User: A tryptophan sits on a strand near a run of lysines and arginines in my target, a PadR family transcriptional regulator from Enterobacterales.

The target is: MRSSADDNLKSHIEMVILAALERGPSHGYALIELIHQLTDGVLSFQEGTVYPLLHRMEQRGLIQAEWEIAPSKRKRRVYNLTREGQQELVKKREAWDSYSVAVSSLLQRS

The starting nanobody is: QVQLVESGGGLVQAGGSLRLSCAASGFDVEYSNFAWFRRAPGKEREFVAYIEYGGRYIEYTDSVKGRFTISRDHAKNTVSLQMNSLRPEDTAVYYCAKATGEWTDDADYWGQGTRVTVSA

Co-folded model of the target and the binder:
Amino acid sequence: MRSSADDNLKSHIEMVILAALERGPSHGYALIELIHQLTDGVLSFQEGTVYPLLHRMEQRGLIQAEWEIAPSKRKRRVYNLTREGQQELVKKREAWDSYSVAVSSLLQRS
Amino acid sequence: QVQLVESGGGLVQAGGSLRLSCAASGFDVEYSNFAWFRRAPGKEREFVAYIEYGGRYIEYTDSVKGRFTISRDHAKNTVSLQMNSLRPEDTAVYYCAKATGEWTDDADYWGQGTRVTVSA
Repeated sequence: MRSSADDNLKSHIEMVILAALERGPSHGYALIELIHQLTDGVLSFQEGTVYPLLHRMEQRGLIQAEWEIAPSKRKRRVYNLTREGQQELVKKREAWDSYSVAVSSLLQRS
Repeated sequence: QVQLVESGGGLVQAGGSLRLSCAASGFDVEYSNFAWFRRAPGKEREFVAYIEYGGRYIEYTDSVKGRFTISRDHAKNTVSLQMNSLRPEDTAVYYCAKATGEWTDDADYWGQGTRVTVSA
């Protein structure tokens, strides 16, 4: 069993992944770089963190993966946000808003 | 730092078998993508086999399908290539690679290679 803190961290990372995929389909390596760029370098995830989450999110139906085959016959796995993933992003965004307000309020107390 | 070290190459007669091993350090093989490549004398390096993290997808080049098996050992932090029914055209230097790029045949880290020679 995971602690509540671990669950919150993974949920926030999943939210970031869903938010990035809302902008369009992406493959796993490009997704890591896209998140880094969109957050002005603040979020720099490792493959070891992102790939297991992509796998779990696919199993939960939040994203779907398809093979893209280029004219050169090279292959890559491309992820798309599903309708269920879009709905989950709404929920995670709301949870983040509550979480971030609570933490910010605590940090401002004197 | 990331390091990949191949072993298990050697001389073998046609029809024989070899098991190549790739010892990884500096990262966990469980959540990485790996490929084997080979370079025959005077030829370009060519893709041989690929294994995706979690074992979700495995791909082989057509000439080795049914004869070669790629696998991963999390306890030893190694990736292996079991090569059966070897043919003289399988003679090459075999390279292990960590496939972290955009495509299945794209890799950021390479081993030094291990030589396999298959005699008629």

How are its mutants judged?

Advisor: Each is compared with the incumbent, the best design so far. All structures and effects on binding are model predictions, with no assay behind them. Numbering is sequential along each chain and follows no antibody scheme.

User: Is the nanobody with N33R, R56Y and Y57R predicted to be the better binder?

Advisor: No, it is predicted comparable, so the start remains the incumbent. The start has no reliable pose for comparing contacts. In the mutant, R33 in CDR1 forms a salt bridge with target E47 and touches target Y51. In CDR2, Y56 rests on target H55, while R57 pairs with target E58 and lies against target W67 and R77. Repulsion from that arginine may offset the gains.

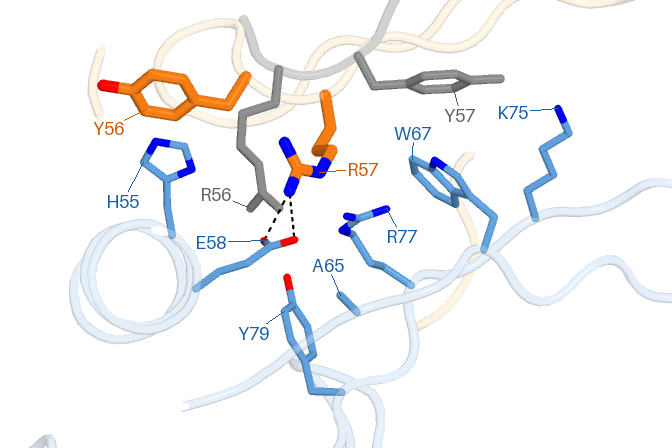
Y57R and R56Y (old side chains gray, new orange) appear with target residues in blue, including H55, E58, W67 and R77. Each close-up shows one of several predicted models, with close polar atoms joined by dashes; the text counts only contacts that most of the models share.

User: Does the R56T, E102Y, W103E mutant outperform the incumbent?

Advisor: No, it is predicted to underperform. Neither the start nor this CDR2 and CDR3 mutant is placed reliably, so contacts cannot explain the drop.

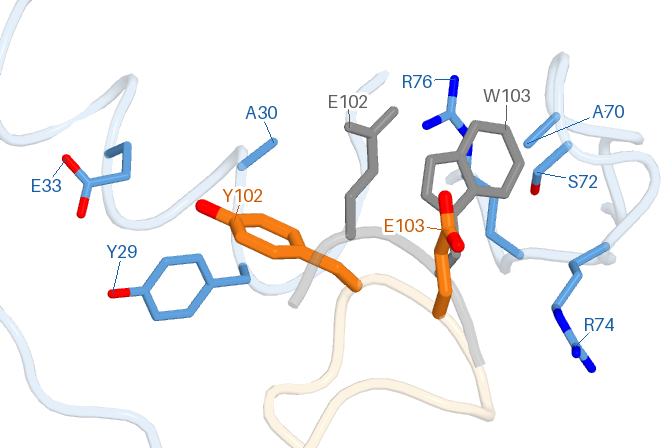
E102Y and W103E are shown near target Y29, R74 and R76.

User: If the incumbent acquires T104M, which way does binding move?

Advisor: Upward, by prediction, making this the incumbent. A defined pose emerges, with M104 in CDR3 lying against target W67 and K75 and hydrogen bonding to the latter, backbone to backbone. Methionine's long, nonpolar side chain plausibly covers the indole and the lysine's hydrocarbon stem better than threonine can.

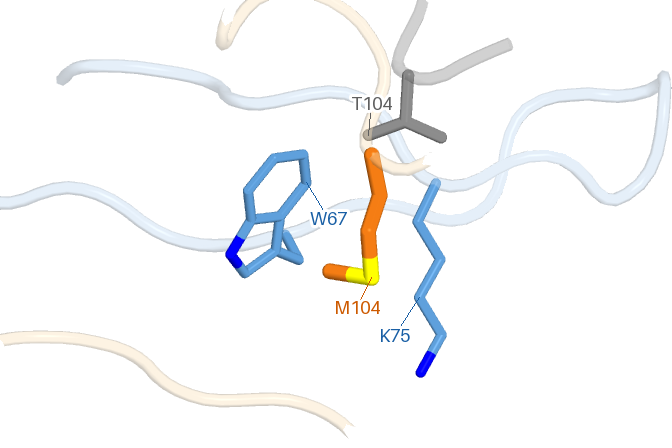
T104M appears beside target W67 and K75.

User: Would T100V, E102H, W103Y and M104E make the binder better?

Advisor: Probably not; predicted binding is far worse, and the pose becomes uncertain. In the incumbent's CDR3, T100 grazes target Y51, E102 bonds to target R76 and the Y29 backbone, and W103 covers target A70 and R74 through R76. Losing the salt bridge or putting a charge against target W67 could hurt, but neither is isolated.

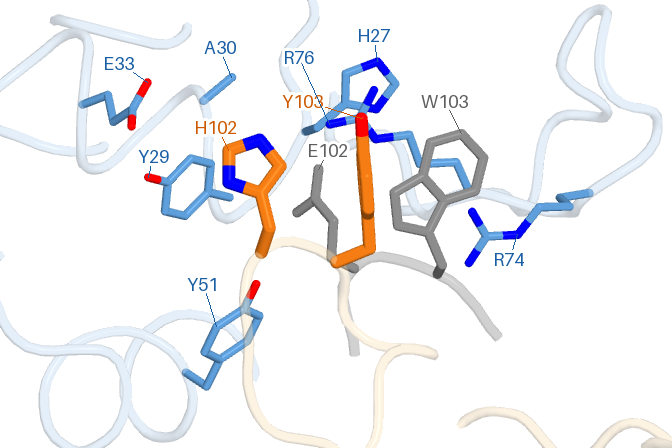
W103Y and E102H, laid onto the earlier pose, appear near target Y29, R74 and R76.

User: Would Y53M, E102D and W103Y disrupt binding?

Advisor: No, they enhance predicted binding and all carry forward. In CDR2, M53 gives up tyrosine's hydrogen bonds to target Y79 and the H55 backbone, and lies along target H55, E58 and Q59. D102 loses the salt bridge to target R76 but hydrogen bonds with target H27, Y51 and the backbones of G28 and Y29, while its own backbone pairs with that of target R77. Y103 still covers target R74 through R76, though M104 lets go of target K75. The shorter acid may fit this polar niche better, but the credit cannot be divided.

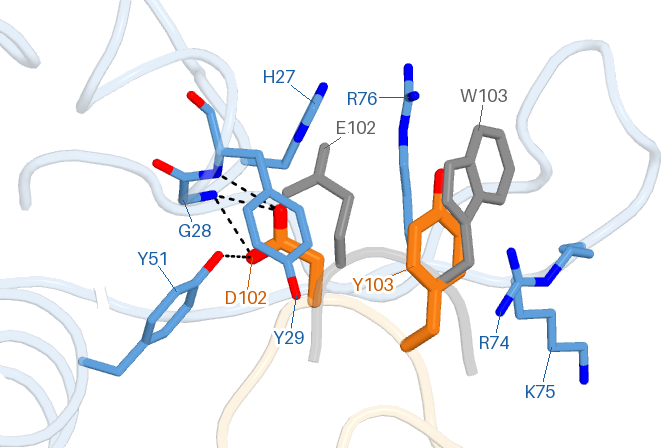
E102D and W103Y are drawn with target H27, G28, Y29, Y51 and R74 through R76.

User: What does D105W do to complex formation?

Advisor: It is predicted to be strongly disfavored. The replacement removes a CDR3 salt bridge to target R74, and no dependable pose remains, suggesting that this incumbent relies on the charge pair.

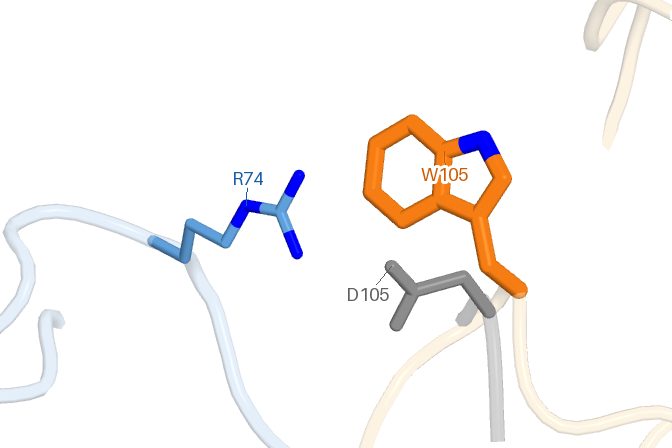
D105W is shown beside target R74.

User: Is the G101Y mutant predicted to be the better binder?

Advisor: No, it is predicted far worse. The CDR3 glycine only skims target Y51 and R77, whereas tyrosine presses against target E47 and Y51. Elsewhere, binder R56 reaches target Q59, but binder Y57 loses its hydrogen bond to target K75. The added bulk may strain the surrounding fit.

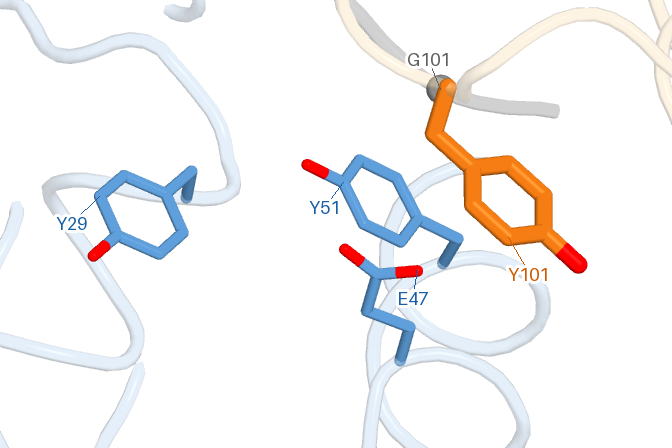
G101Y appears with target Y29, E47 and Y51.

User: Is it fair to say that R56F outperforms the incumbent?

Advisor: No, it underperforms in the prediction. Neither side chain at this CDR2 position touches the target consistently, so the contacts offer no explanation.

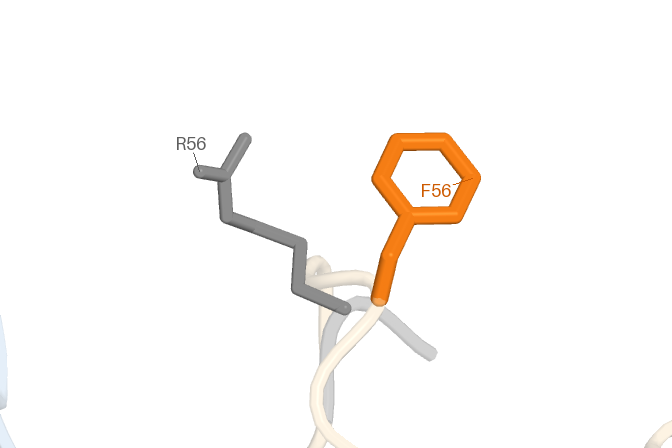
R56F is shown with no target residue close enough to draw.

User: Suppose the incumbent acquires E52L, R56F, G101Y and D105W together. Where does binding go?

Advisor: Upward, the model predicts, and this becomes the incumbent. In CDR2, E52 bonds to target W67 and R77 but sits near the like charge of target E58. L52 removes that charge and nestles against target H55 and R77.

The pose shifts, with F56 meeting target Q59, Y101 meeting target E47 and Y51, and W105 trading the salt bridge for contact with target I69 and K75. Binder M53 gains target Y51 and P52, and M104 regains its backbone bond to target K75, which binder Y57 and Y103 release. Three of these replacements hurt individually. Leucine may permit a pose that accommodates them, but E52L is not seen alone.

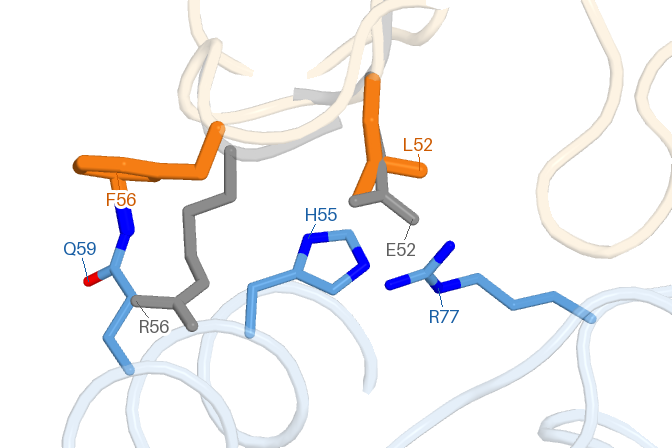
E52L and R56F appear near target H55, Q59 and R77, with the old binder laid onto the new pose.

User: Would F56S, Y101P, M104R and W105D improve the binder?

Advisor: Probably not; computed binding is worse. S56 loses target Q59, P101 keeps target Y51 but loses E47, and D105 exchanges packing against target I69 for R74 and a bond to the K75 backbone. R104 preserves methionine's contacts but brings positive charge near target K75. Repulsion and lost aromatic surface may both contribute.

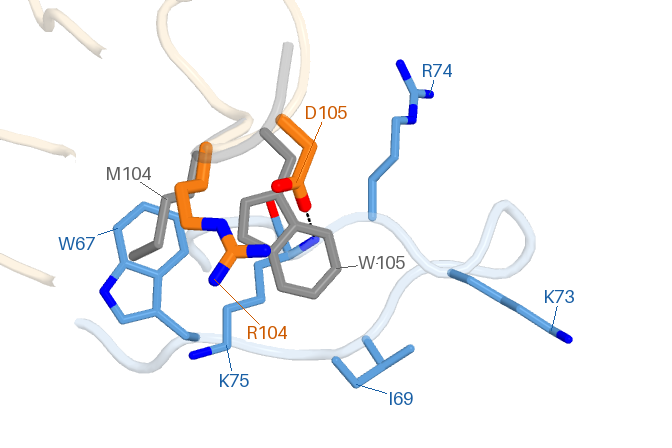
M104R and W105D are drawn with target W67, I69, R74 and K75.

User: Would D106N disrupt binding?

Advisor: Yes, predicted binding is severely disrupted. D106 in CDR3 forms a salt bridge with target R74, which asparagine hardly reaches, and binder L52 and M53 also lose target H55. Since aspartate and asparagine are nearly the same size, charge is the likely difference.

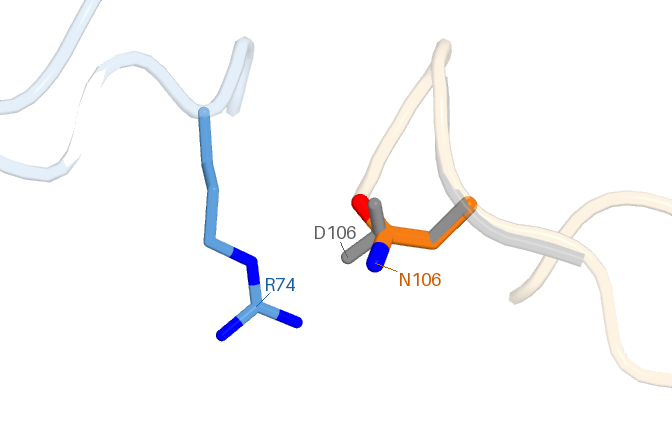
D106N appears next to target R74.

User: How does Y103Q affect complex formation?

Advisor: The complex is predicted to be heavily disfavored. Y103 lies against target R74 and R76, and with glutamine the pose is unresolved. An aromatic face suits arginines through stacking and cation-pi attraction, which an amide probably cannot replace.

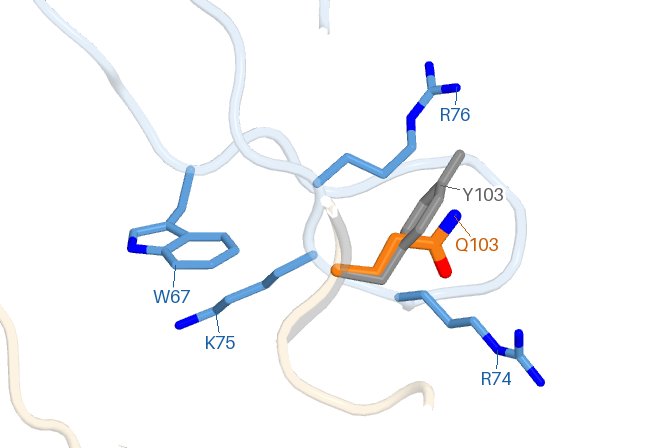
Y103Q is shown with target W67, R74, K75 and R76.

User: Is the L52N, F56Y, Y101F, D102R mutant the better binder?

Advisor: No, it is predicted far worse, with no trustworthy pose. Arginine seems ill suited to the backbone amides around target G28 and Y29, where D102 bonds, and asparagine replaces leucine's nonpolar contact with target H55 and R77. The aromatic swaps may also share the blame.

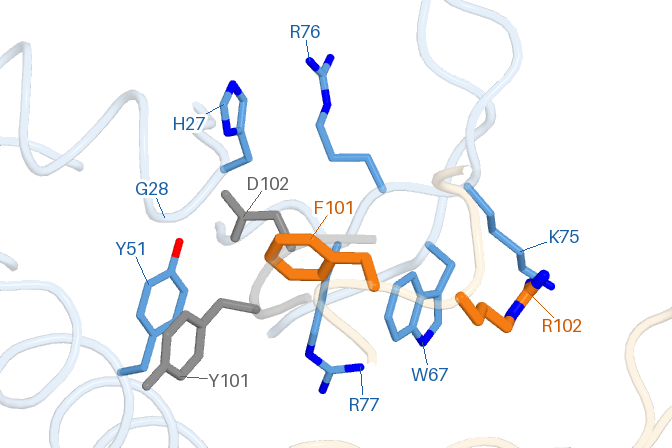
D102R and Y101F, laid onto the earlier pose, appear near target H27, G28, Y51 and R77.

User: Does the F56Q, W105Q, D106W mutant beat the incumbent?

Advisor: No, it is expected to bind far worse and cannot be placed reliably. It removes the rings against target Q59, I69 and K75, along with the acid facing target R74. Judging from D106N, that last loss might suffice.

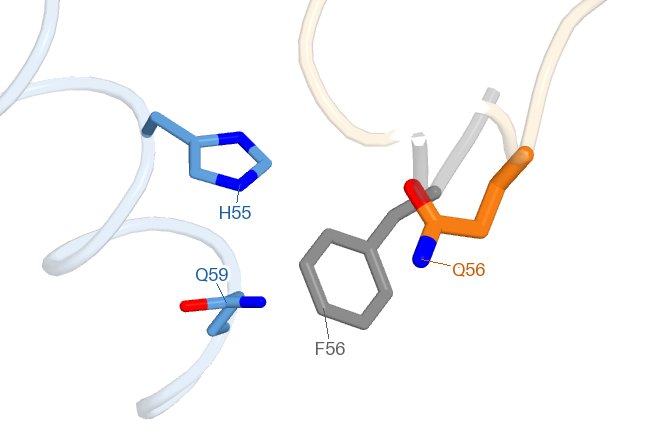
F56Q is drawn beside target H55 and Q59.

User: With A99R, Y101P, M104R and W105D, which way would binding move?

Advisor: Sharply downward in the prediction, leaving no clear pose. Binder A99 has no stable contact to lose, but the other CDR3 replacements alter packing against target Y51, W67 and I69. Extra arginines may also be unwelcome near the basic strand.

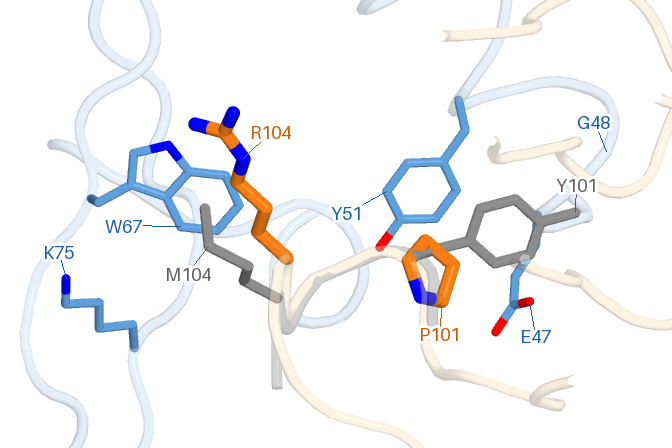
M104R and Y101P appear with target E47, Y51, W67 and K75.

User: Would M53L, F56S, Y101P and M104R make a better binder?

Advisor: Probably not; modelled binding is far worse and the pose is indefinite. The incumbent's M53 fits against target Y51, P52 and H55, where branched leucine may sit poorly. However, the other replacements already appear in a losing mutant, so the cause stays open.

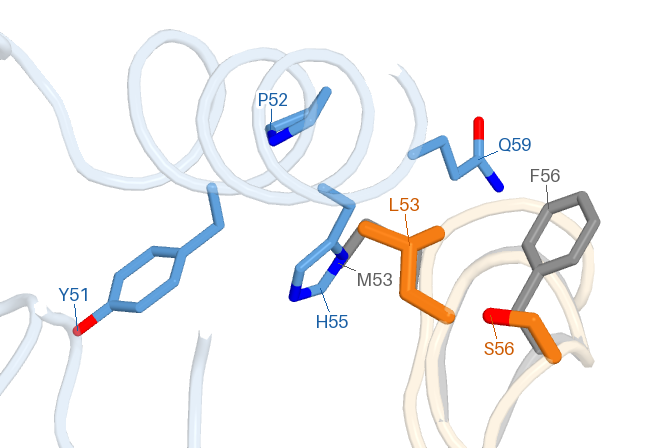
M53L and F56S, laid onto the earlier pose, appear near target Y51, P52, H55 and Q59.

User: Would L52V, Y101P and D106E disrupt binding?

Advisor: Yes, predicted binding falls steeply, and no convincing pose survives. Valine shortens the side chain facing target H55 and R77, proline removes the aromatic ring against target E47 and Y51, and glutamate lengthens the acid paired with target R74. Any of these could spoil the fit.

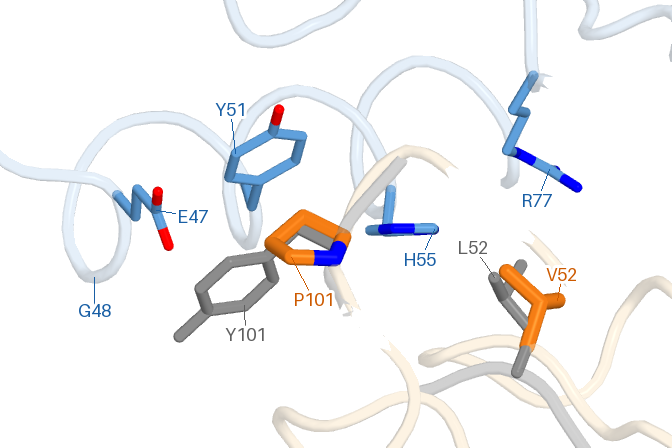
Y101P and L52V are shown with target E47, Y51, H55 and R77.

User: What is the outcome of Y31N for complex formation?

Advisor: It is predicted to be favored, and the mutant becomes the incumbent. Y31 in CDR1 only brushes target P52, and N31 makes no lasting contact, so the contacts leave this gain unexplained.

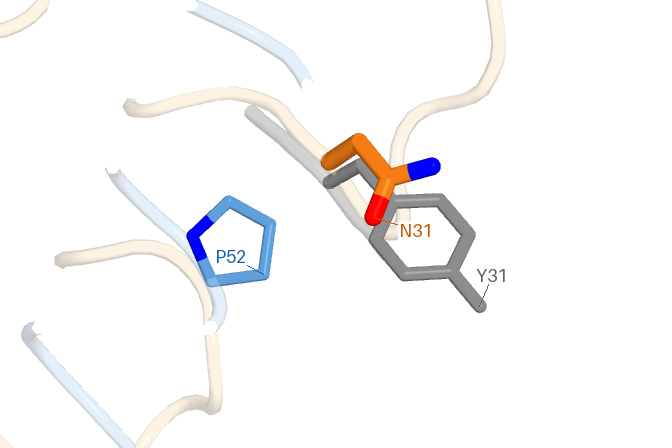
Y31N is drawn with target P52.

User: Which design is best overall?

Advisor: The one carrying Y31N, E52L, Y53M, R56F, G101Y, E102D, W103Y, T104M and D105W. It is predicted to bind far better than the start, with moderate confidence in its interface.

Its sequence is: QVQLVESGGGLVQAGGSLRLSCAASGFDVENSNFAWFRRAPGKEREFVAYILMGGFYIEYTDSVKGRFTISRDHAKNTVSLQMNSLRPEDTAVYYCAKATYDYMWDADYWGQGTRVTVSA

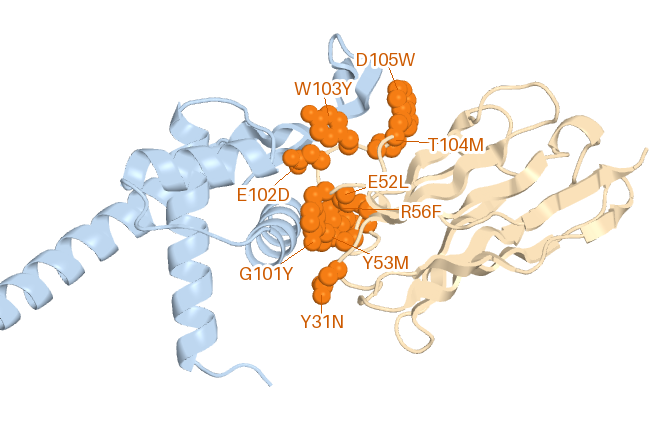
The final complex shows the target in pale blue, the binder in pale orange, and side chains differing from the start as orange spheres.

User: What does this target want from a binder?

Advisor: The predictions favor a CDR3 that combines short acids with large packing residues. D102 hydrogen bonds around target H27, G28, Y29 and Y51, and D106 pairs with target R74. Aromatic Y103 faces target R74 and R76, while nonpolar M104 covers target W67 and K75.

In CDR2, they favor hydrophobic L52, M53 and F56 around target H55. The unchanged binder Y50 and Y57 meet target W67, and binder E59 pairs with target K75. F56, Y101 against target Y51, and W105 against target I69 are favored as a set with L52, though each is disfavored when added alone.

The predictions argue against neutralizing binder position 106 or removing the ring at 103. Less certainly, because these come only in combinations, they also discourage proline at 101, a nonacidic residue at 102 and a charge at 104.